# Mutational analysis of a minibinder against YbeY

The target was the endoribonuclease YbeY from Bacillota, or possibly one domain of it.

Target sequence: MKTRIDIEGPDEVTALFSRPVKEVSESILARHETDDKDITVSFYLEFVDDEYMLEVNKTYRNMDKTTDVLSFPALNCKEGTIIYNKCDIDYENNELFLGDILIATSKIYSQAESYNHSPLRECVFLASHGLLHLLGYDHEDKRSEEVMLAIQEEVLKELNYER

Starting 80-residue minibinder: MEIRIERFSPRRRKLIRQLLKIVEQTGLDEEDPDFVELLEKVIEDPNNEDYVDEFVEYFEEHHPVFAFRLLRILRRLRRQ

Computed backbone of the complex, before any changes:
Amino acid sequence: MKTRIDIEGPDEVTALFSRPVKEVSESILARHETDDKDITVSFYLEFVDDEYMLEVNKTYRNMDKTTDVLSFPALNCKEGTIIYNKCDIDYENNELFLGDILIATSKIYSQAESYNHSPLRECVFLASHGLLHLLGYDHEDKRSEEVMLAIQEEVLKELNYER
Amino acid sequence: MEIRIERFSPRRRKLIRQLLKIVEQTGLDEEDPDFVELLEKVIEDPNNEDYVDEFVEYFEEHHPVFAFRLLRILRRLRRQ
């Protein structure tokens, strides 16, 4: 399985966080292979400000609150199984698009301070959380939340993004 | 509906195909010629705020479930 991760945002933010986000995301995707090993699996991630995040969250979730990460799945994945039809494949690029992730840049820094983590660790934690949502994980109950957290912590530990 | 996209960059073509897939899921491209014309204008010039605003409002009014996916695609098309 090949991967393509498109990351956009302010230059100073992408300069700091793009490589760590790609490393963590590639590790997660390697655990979630498709049946077709020649397909490229992709997603889009954007660092945004709180104003834009509020606008999107209000429109999408019907809430007037800021949030730290939002995911917009393009597929109906279920608990890490990538479920797709042949029409979901972009045959020009041999690419299967998972969806979009938005991360509020300010929340990276404020939550890193609150949790006594580096901003780098907080960023990859948020990115991994968003990606697991694109892969069909949720945290609506305690068991589901524990599964997501276990995957995130394992990947962050393996890549030395915890401490 | 067939929209000629061969002249656009590979990245822009991919984004347009994602947009057209959402339109196909809604069925709007076959039922409303004014919508089809608006869609073509948005694809040709995604930086025209009047066309994009009209398109977003139209889509939100008729198919709110898909509106969020369109907003993401439109944002990325404008950055091209």

The site combined acidic strand and loop residues, including Glu46, Asp90, Glu92 and Glu95, with aromatic residues such as Tyr60 and Phe72. The binder faced it with helices 1 and 4. All structures and binding effects were computed rather than measured, and may be mistaken.

## Phenylalanine 68 to asparagine

The first mutant placed asparagine in helix 4, where Phe68 had rested against the target's Tyr60 and Phe72. It was predicted to be a weaker binder than the starting design. No reliable pose emerged, but a small polar amide probably suited this aromatic patch poorly.

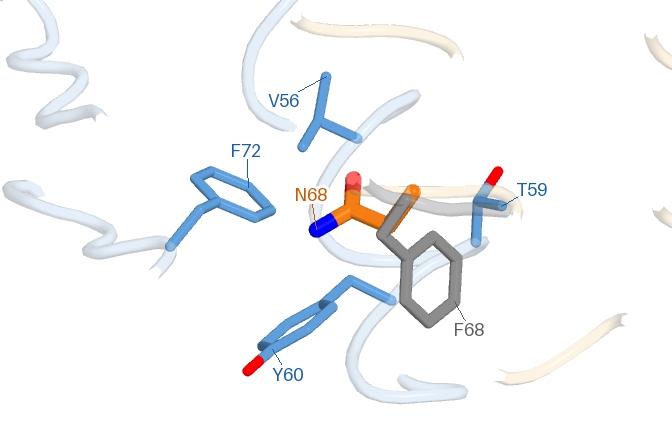
Phenylalanine 68 (gray) to asparagine (orange), overlaid on the earlier pose, with target Tyr60 and Phe72 in blue. Throughout, dashed lines are the polar contacts of just the one model drawn; a bond that most other predictions lack is treated as absent in the text.

## Glutamine 18 to arginine and tyrosine 58 to phenylalanine

Arginine replaced Gln18, which lay against target Phe97 from helix 1, and phenylalanine replaced Tyr58, a helix 3 residue without lasting target contact. Modelling indicated improved binding, and this mutant became the working design. Arg18 kept the packing and added a salt bridge to target Glu95, a plausible source of the gain, although neither mutation was tested alone.

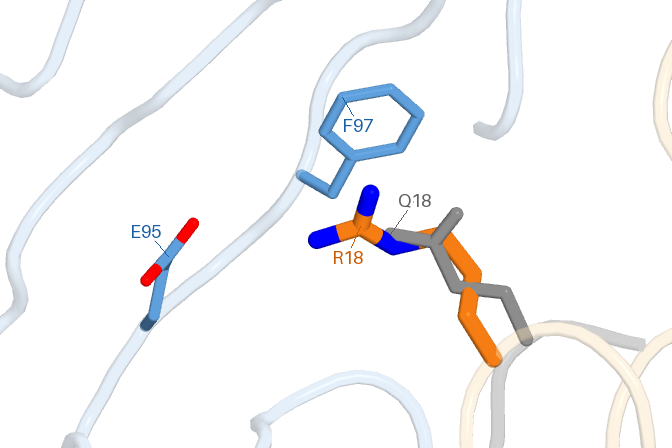
Glutamine 18 to arginine, with target Glu95 and Phe97.

## Arginine 11 to glutamate

Arg11 in helix 1, by then only grazing target Glu8, became glutamate. Predicted binding improved, and the mutation was carried forward. Glu11 formed a salt bridge with target Arg4, which apparently outweighed its proximity to the target's negative Asp6.

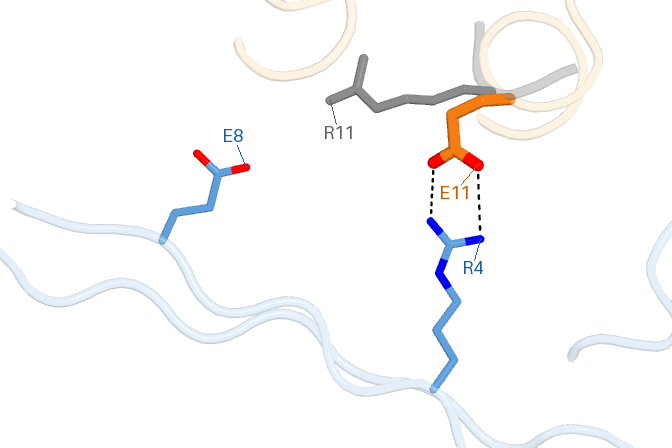
Arginine 11 to glutamate, with target Arg4 and Glu8.

## Lysine 21 to phenylalanine

Phenylalanine replaced Lys21 in helix 1, which had hydrogen-bonded to the backbone of target Cys87. The mutant was predicted to bind far more weakly than the working design. The ring settled against target Ile89 and Asp90, while the binder's Glu11 and Arg13 lost their salt bridges, suggesting that the helix had shifted.

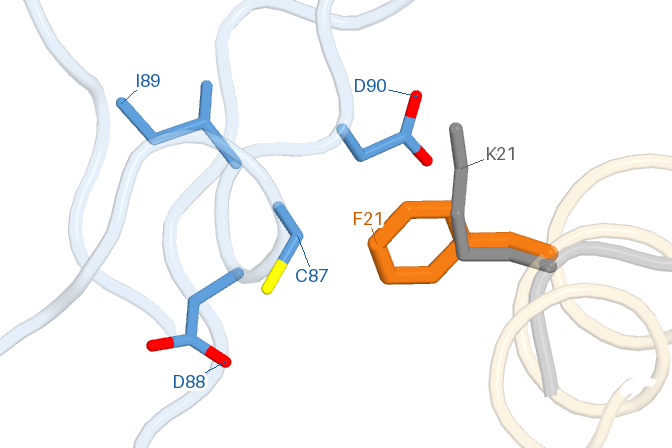
Lysine 21 to phenylalanine, with the earlier binder overlaid on the new pose, beside target Cys87, Ile89 and Asp90.

## Arginine 18 to threonine and arginine 69 to glutamine

Arg18, which contacted target Glu95 and Phe97, became threonine, and Arg69, which met target Ala74 from helix 4, became glutamine. The calculation returned severely impaired binding. No dependable pose was available; losing two positive charges near an acidic surface may have mattered, but their effects could not be separated.

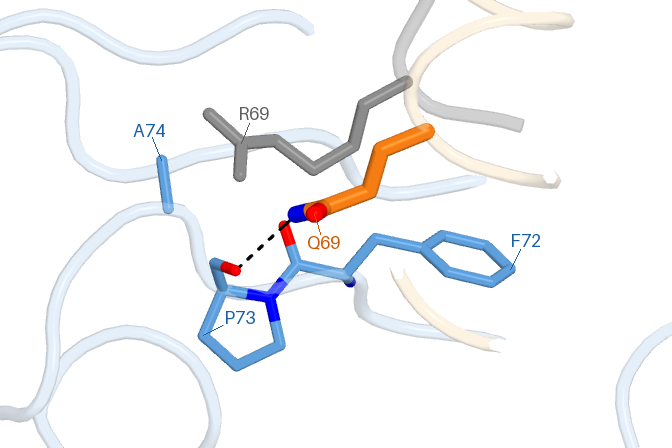
Arginine 69 to glutamine, with target Phe72, Pro73 and Ala74.

## Valine 65 to leucine

Val65 in helix 4, in marginal contact with target Tyr60 and Phe72, was enlarged to leucine. Predicted binding held steady, and valine was retained. Leu65 packed against target Phe72, a gain perhaps offset by contacts lost at the binder's Glu60 and Arg75.

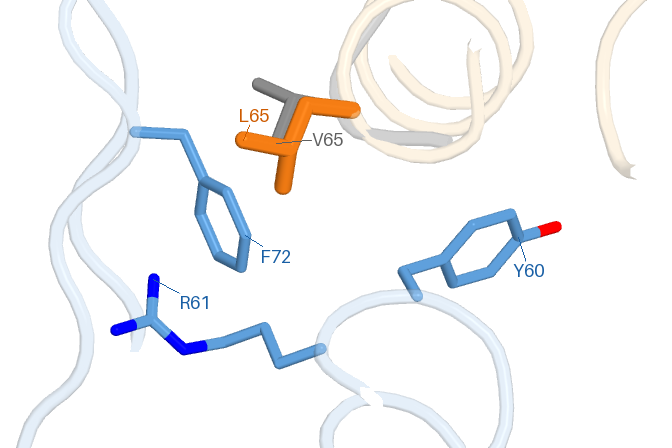
Valine 65 to leucine, with target Tyr60 and Phe72.

## Arginine 18 to leucine

Leucine replaced Arg18, the partner of target Glu95 and Phe97. This mutant was modelled as a weaker binder. Leu18 preserved the aromatic contact but could not form the salt bridge, implying that charge contributed here beyond packing alone.

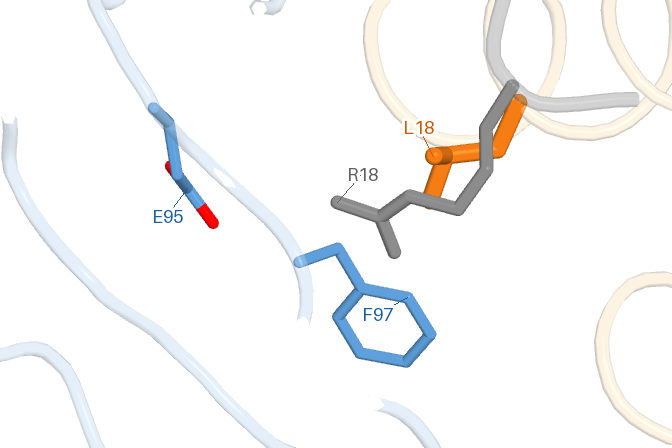
Arginine 18 to leucine, with target Glu95 and Phe97.

## Arginine 17 to histidine and arginine 72 to lysine

Histidine replaced Arg17 in helix 1, which bridged target Asp90 and Glu92, and lysine replaced Arg72 in helix 4, which bridged target Glu46 and Asp100. The prediction was greatly impaired binding. Without a reliable pose the cause remained uncertain, although histidine, shorter and mostly neutral, would probably pair poorly with two carboxylates.

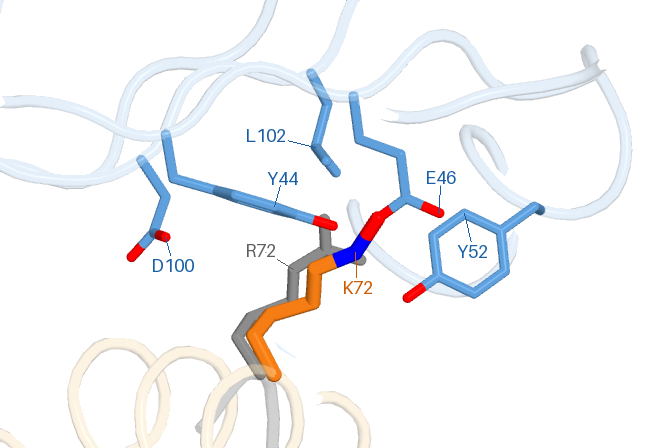
Arginine 72 to lysine, with target Tyr44, Glu46 and Asp100.

## Arginine 75 to tyrosine

Arg75 in helix 4, which made a salt bridge to target Glu46 and a hydrogen bond to target Tyr52, became tyrosine. Computed binding deteriorated sharply. The mutant could not be placed with confidence; presumably a rigid, neutral ring could not replace the charge pair.

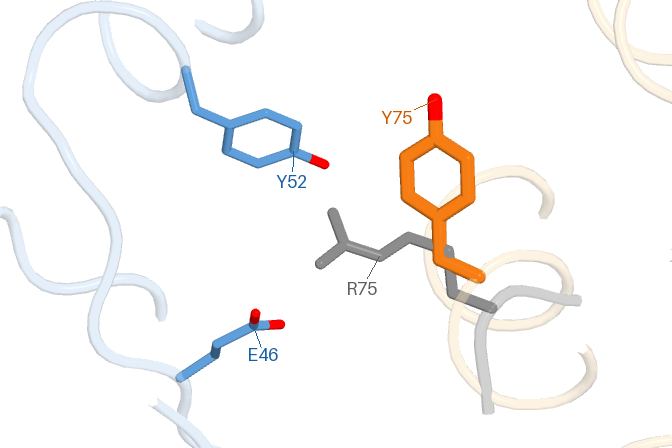
Arginine 75 to tyrosine, with target Glu46 and Tyr52.

## Arginine 17 to asparagine

Asparagine replaced Arg17, which engaged the target loop from Asp90 to Glu92. The mutant was expected to bind more weakly than the working design. Asn17 only brushed target Glu92, and the loss of both salt bridges was the likely cause.

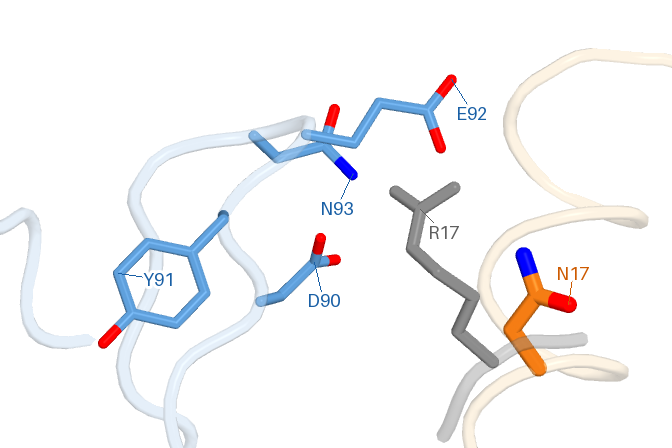
Arginine 17 to asparagine, with target Asp90, Tyr91 and Glu92.

## Arginine 79 to asparagine

Arg79 in helix 4, which bridged target Glu8 and Glu46 and hydrogen-bonded to target Tyr44, became asparagine. Modelling showed essentially unaltered binding, and arginine was kept. Asn79 made no persistent contact, but the binder's Arg76 paired with target Glu8 and its Arg18 reached target Tyr44, possibly compensating.

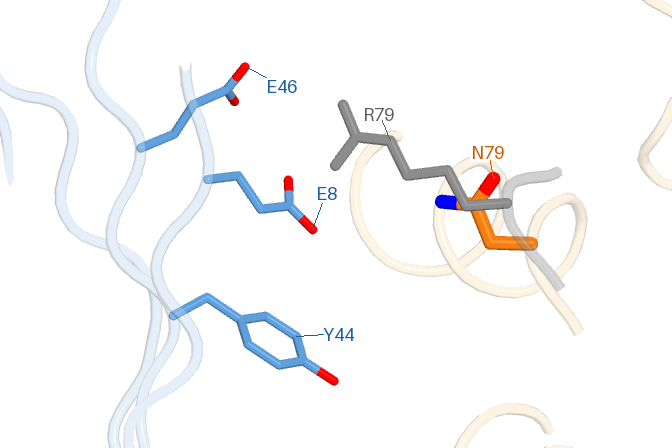
Arginine 79 to asparagine, with target Glu8, Tyr44 and Glu46.

## Arginine 17 to methionine and valine 65 to isoleucine

Methionine replaced Arg17 at the target's acidic loop, and isoleucine replaced Val65 at the edge of target Tyr60 and Phe72. Predicted binding deteriorated. Ile65 remained peripheral, whereas Met17 lost hold of the loop, which seemed the likelier cause, though the pairing left this unproven.

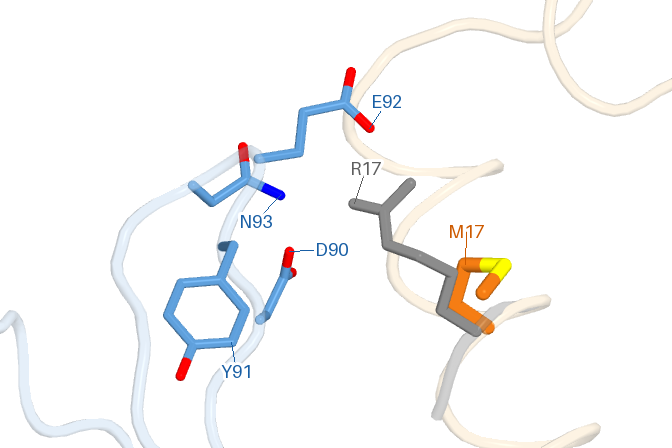
Arginine 17 to methionine, with target Asp90 and Glu92.

## Phenylalanine 68 to valine and arginine 72 to leucine

Phe68, then touching target Val56, Tyr60, Phe72 and Leu102, became valine, while Arg72, paired with target Glu46 and Asp100, became leucine. The mutant was predicted to be a far stronger binder and became the working design. Val68 nestled among target Val56, Thr59, Tyr60 and Phe72, and Leu72 lay against target Tyr52, Asp100 and Leu102. Compact aliphatic side chains may have fitted this largely nonpolar patch well enough to outweigh two lost salt bridges, but the gain could be credited only to the pair.

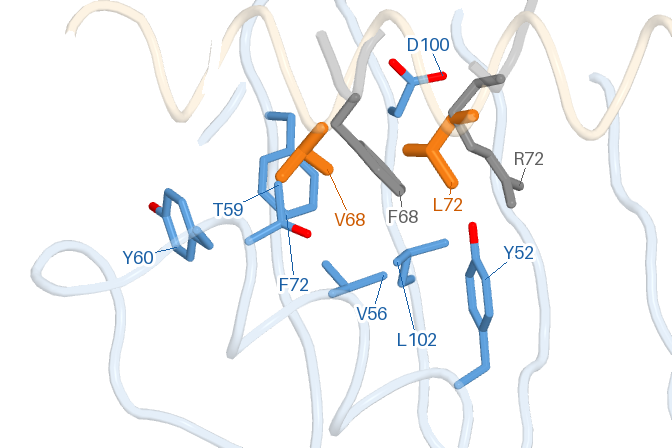
Phenylalanine 68 to valine and arginine 72 to leucine, with target Tyr52, Val56, Tyr60, Phe72 and Leu102.

## Arginine 17 to isoleucine

Arg17, still bridging target Asp90 and Glu92, was changed to isoleucine. The calculation indicated impaired binding. Ile17 scarcely reached target Glu92, again suggesting that this loop preferred a long, positive side chain.

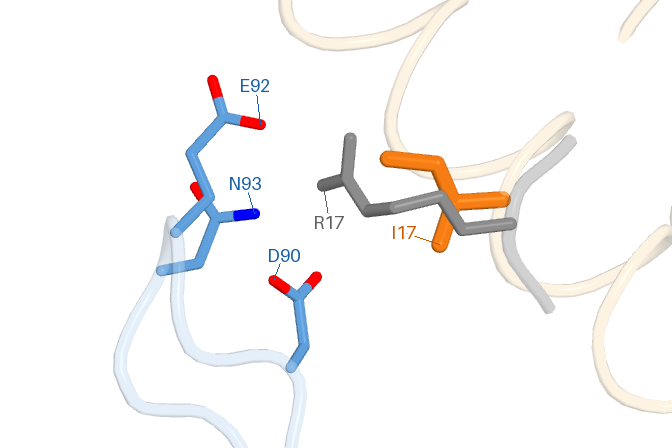
Arginine 17 to isoleucine, with target Asp90 and Glu92.

## Arginine 18 to tyrosine and lysine 21 to leucine

Tyrosine replaced Arg18, beside target Glu95 and Phe97, and leucine replaced Lys21, which now engaged target Asp88 as well as Cys87. Modelled binding declined. Tyr18 kept the packing but offered target Glu95 only a hydrogen bond, and Leu21 made little contact. Either lost salt bridge could have contributed.

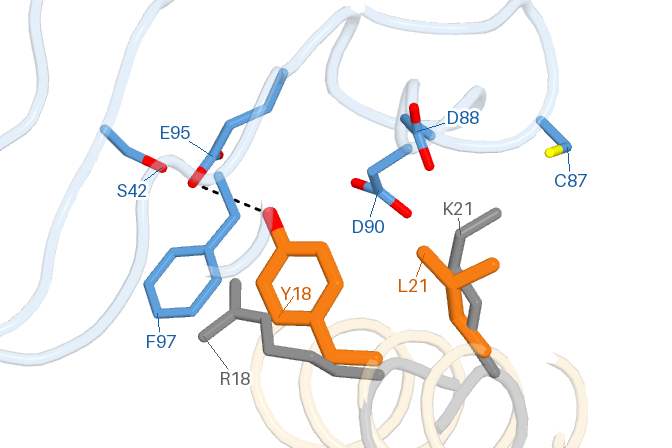
Arginine 18 to tyrosine and lysine 21 to leucine, with target Cys87, Asp88, Glu95 and Phe97.

## Arginine 69 to leucine

Arg69, lying across target Phe72 and Ala74, became leucine. The result was a weaker predicted binder. Leu69 retained only the aromatic contact, and several contacts elsewhere disappeared, so arginine's reach may have helped to seat the binder.

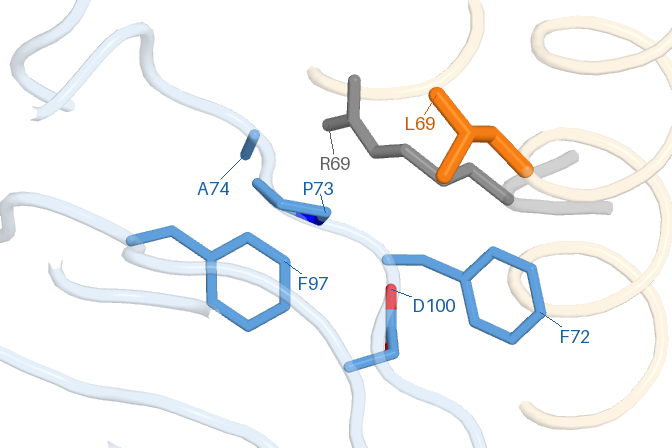
Arginine 69 to leucine, with target Phe72 and Ala74.

## Lysine 21 to phenylalanine and leucine 71 to serine

Lys21, bonded to target Cys87 and Asp88, became phenylalanine, and Leu71, which skimmed target Tyr52 from helix 4, became serine. Modelling returned about the same binding, and neither mutation was adopted. Phe21 leaned on target Cys87, while Ser71 stayed marginal. Unlike before, the other helix 1 contacts survived phenylalanine, perhaps owing to the remodelled helix 4 or to the serine itself.

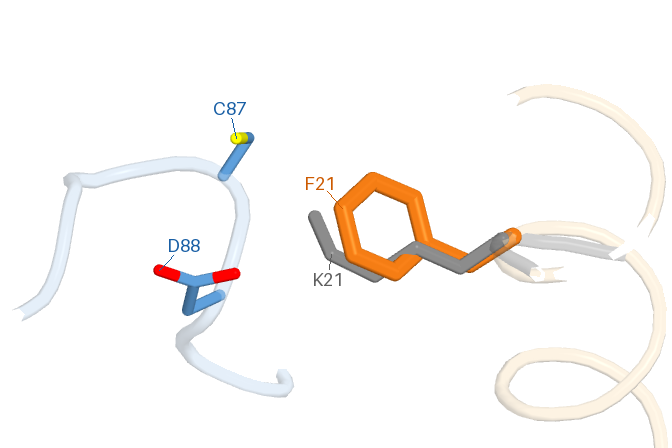
Lysine 21 to phenylalanine, with target Cys87 and Asp88.

## Lysine 14 to arginine and alanine 67 to valine

Arginine replaced Lys14 in helix 1, which paired with target Glu95 near target Arg4, and valine replaced Ala67 in helix 4, which grazed target Thr59. Predicted binding held steady, leaving the working design unchanged. Arg14 kept both the salt bridge and the like-charge neighbour and added a hydrogen bond to target Asn93, while Val67 made no stable contact. Packing lost at the binder's Glu60 and Pro64 may have cancelled any gain.

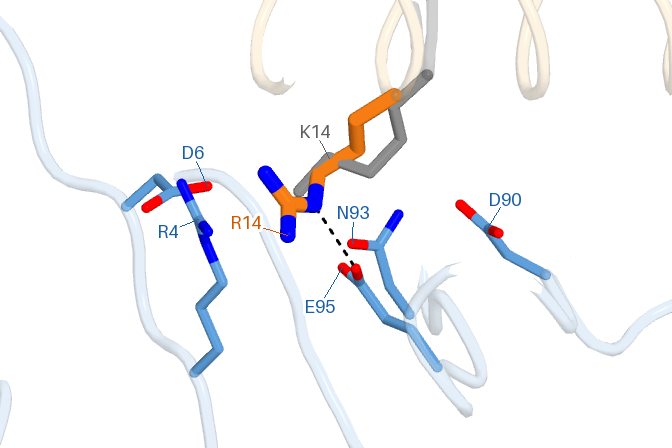
Lysine 14 to arginine, with target Arg4, Asn93 and Glu95.

## The final design and the preferences of the site

The best design carried arginine 11 to glutamate, glutamine 18 to arginine, tyrosine 58 to phenylalanine, phenylalanine 68 to valine and arginine 72 to leucine. Its interface was confidently modelled, and its predicted binding far exceeded that of the starting design.

Final sequence: MEIRIERFSPERRKLIRRLLKIVEQTGLDEEDPDFVELLEKVIEDPNNEDYVDEFVEFFEEHHPVFAVRLLLILRRLRRQ

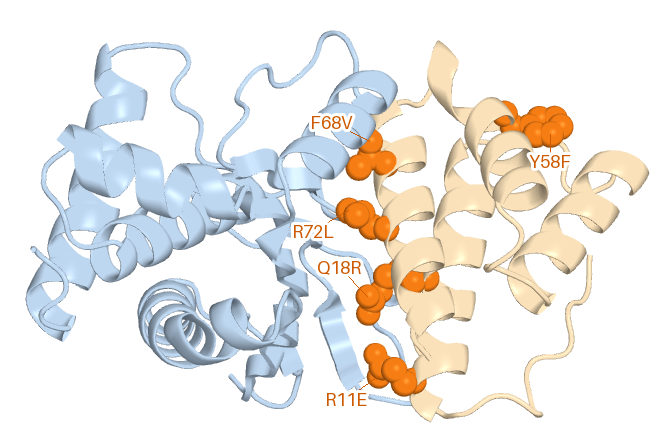
The final complex, with the target pale blue, the binder pale orange and the mutated side chains as orange spheres.

Along binder helix 1, the predictions favored matching local charge: arginine at 17 for target Asp90 and Glu92, arginine at 18 for target Glu95 and Phe97, and glutamate at 11 for target Arg4. Along helix 4, they favored valine at 68 together with leucine at 72 on the nonpolar patch, supported by the long Arg69 and by Arg75 paired with target Glu46.

The predictions argued against uncharged residues at binder positions 17 and 18, asparagine at 68, leucine at 69 and tyrosine at 75. Lysine was the safer choice at 21, where tolerance of phenylalanine depended on context. Positions 14, 65, 67, 71 and 79 each accepted a substitution, alone or in a pair, with little predicted effect.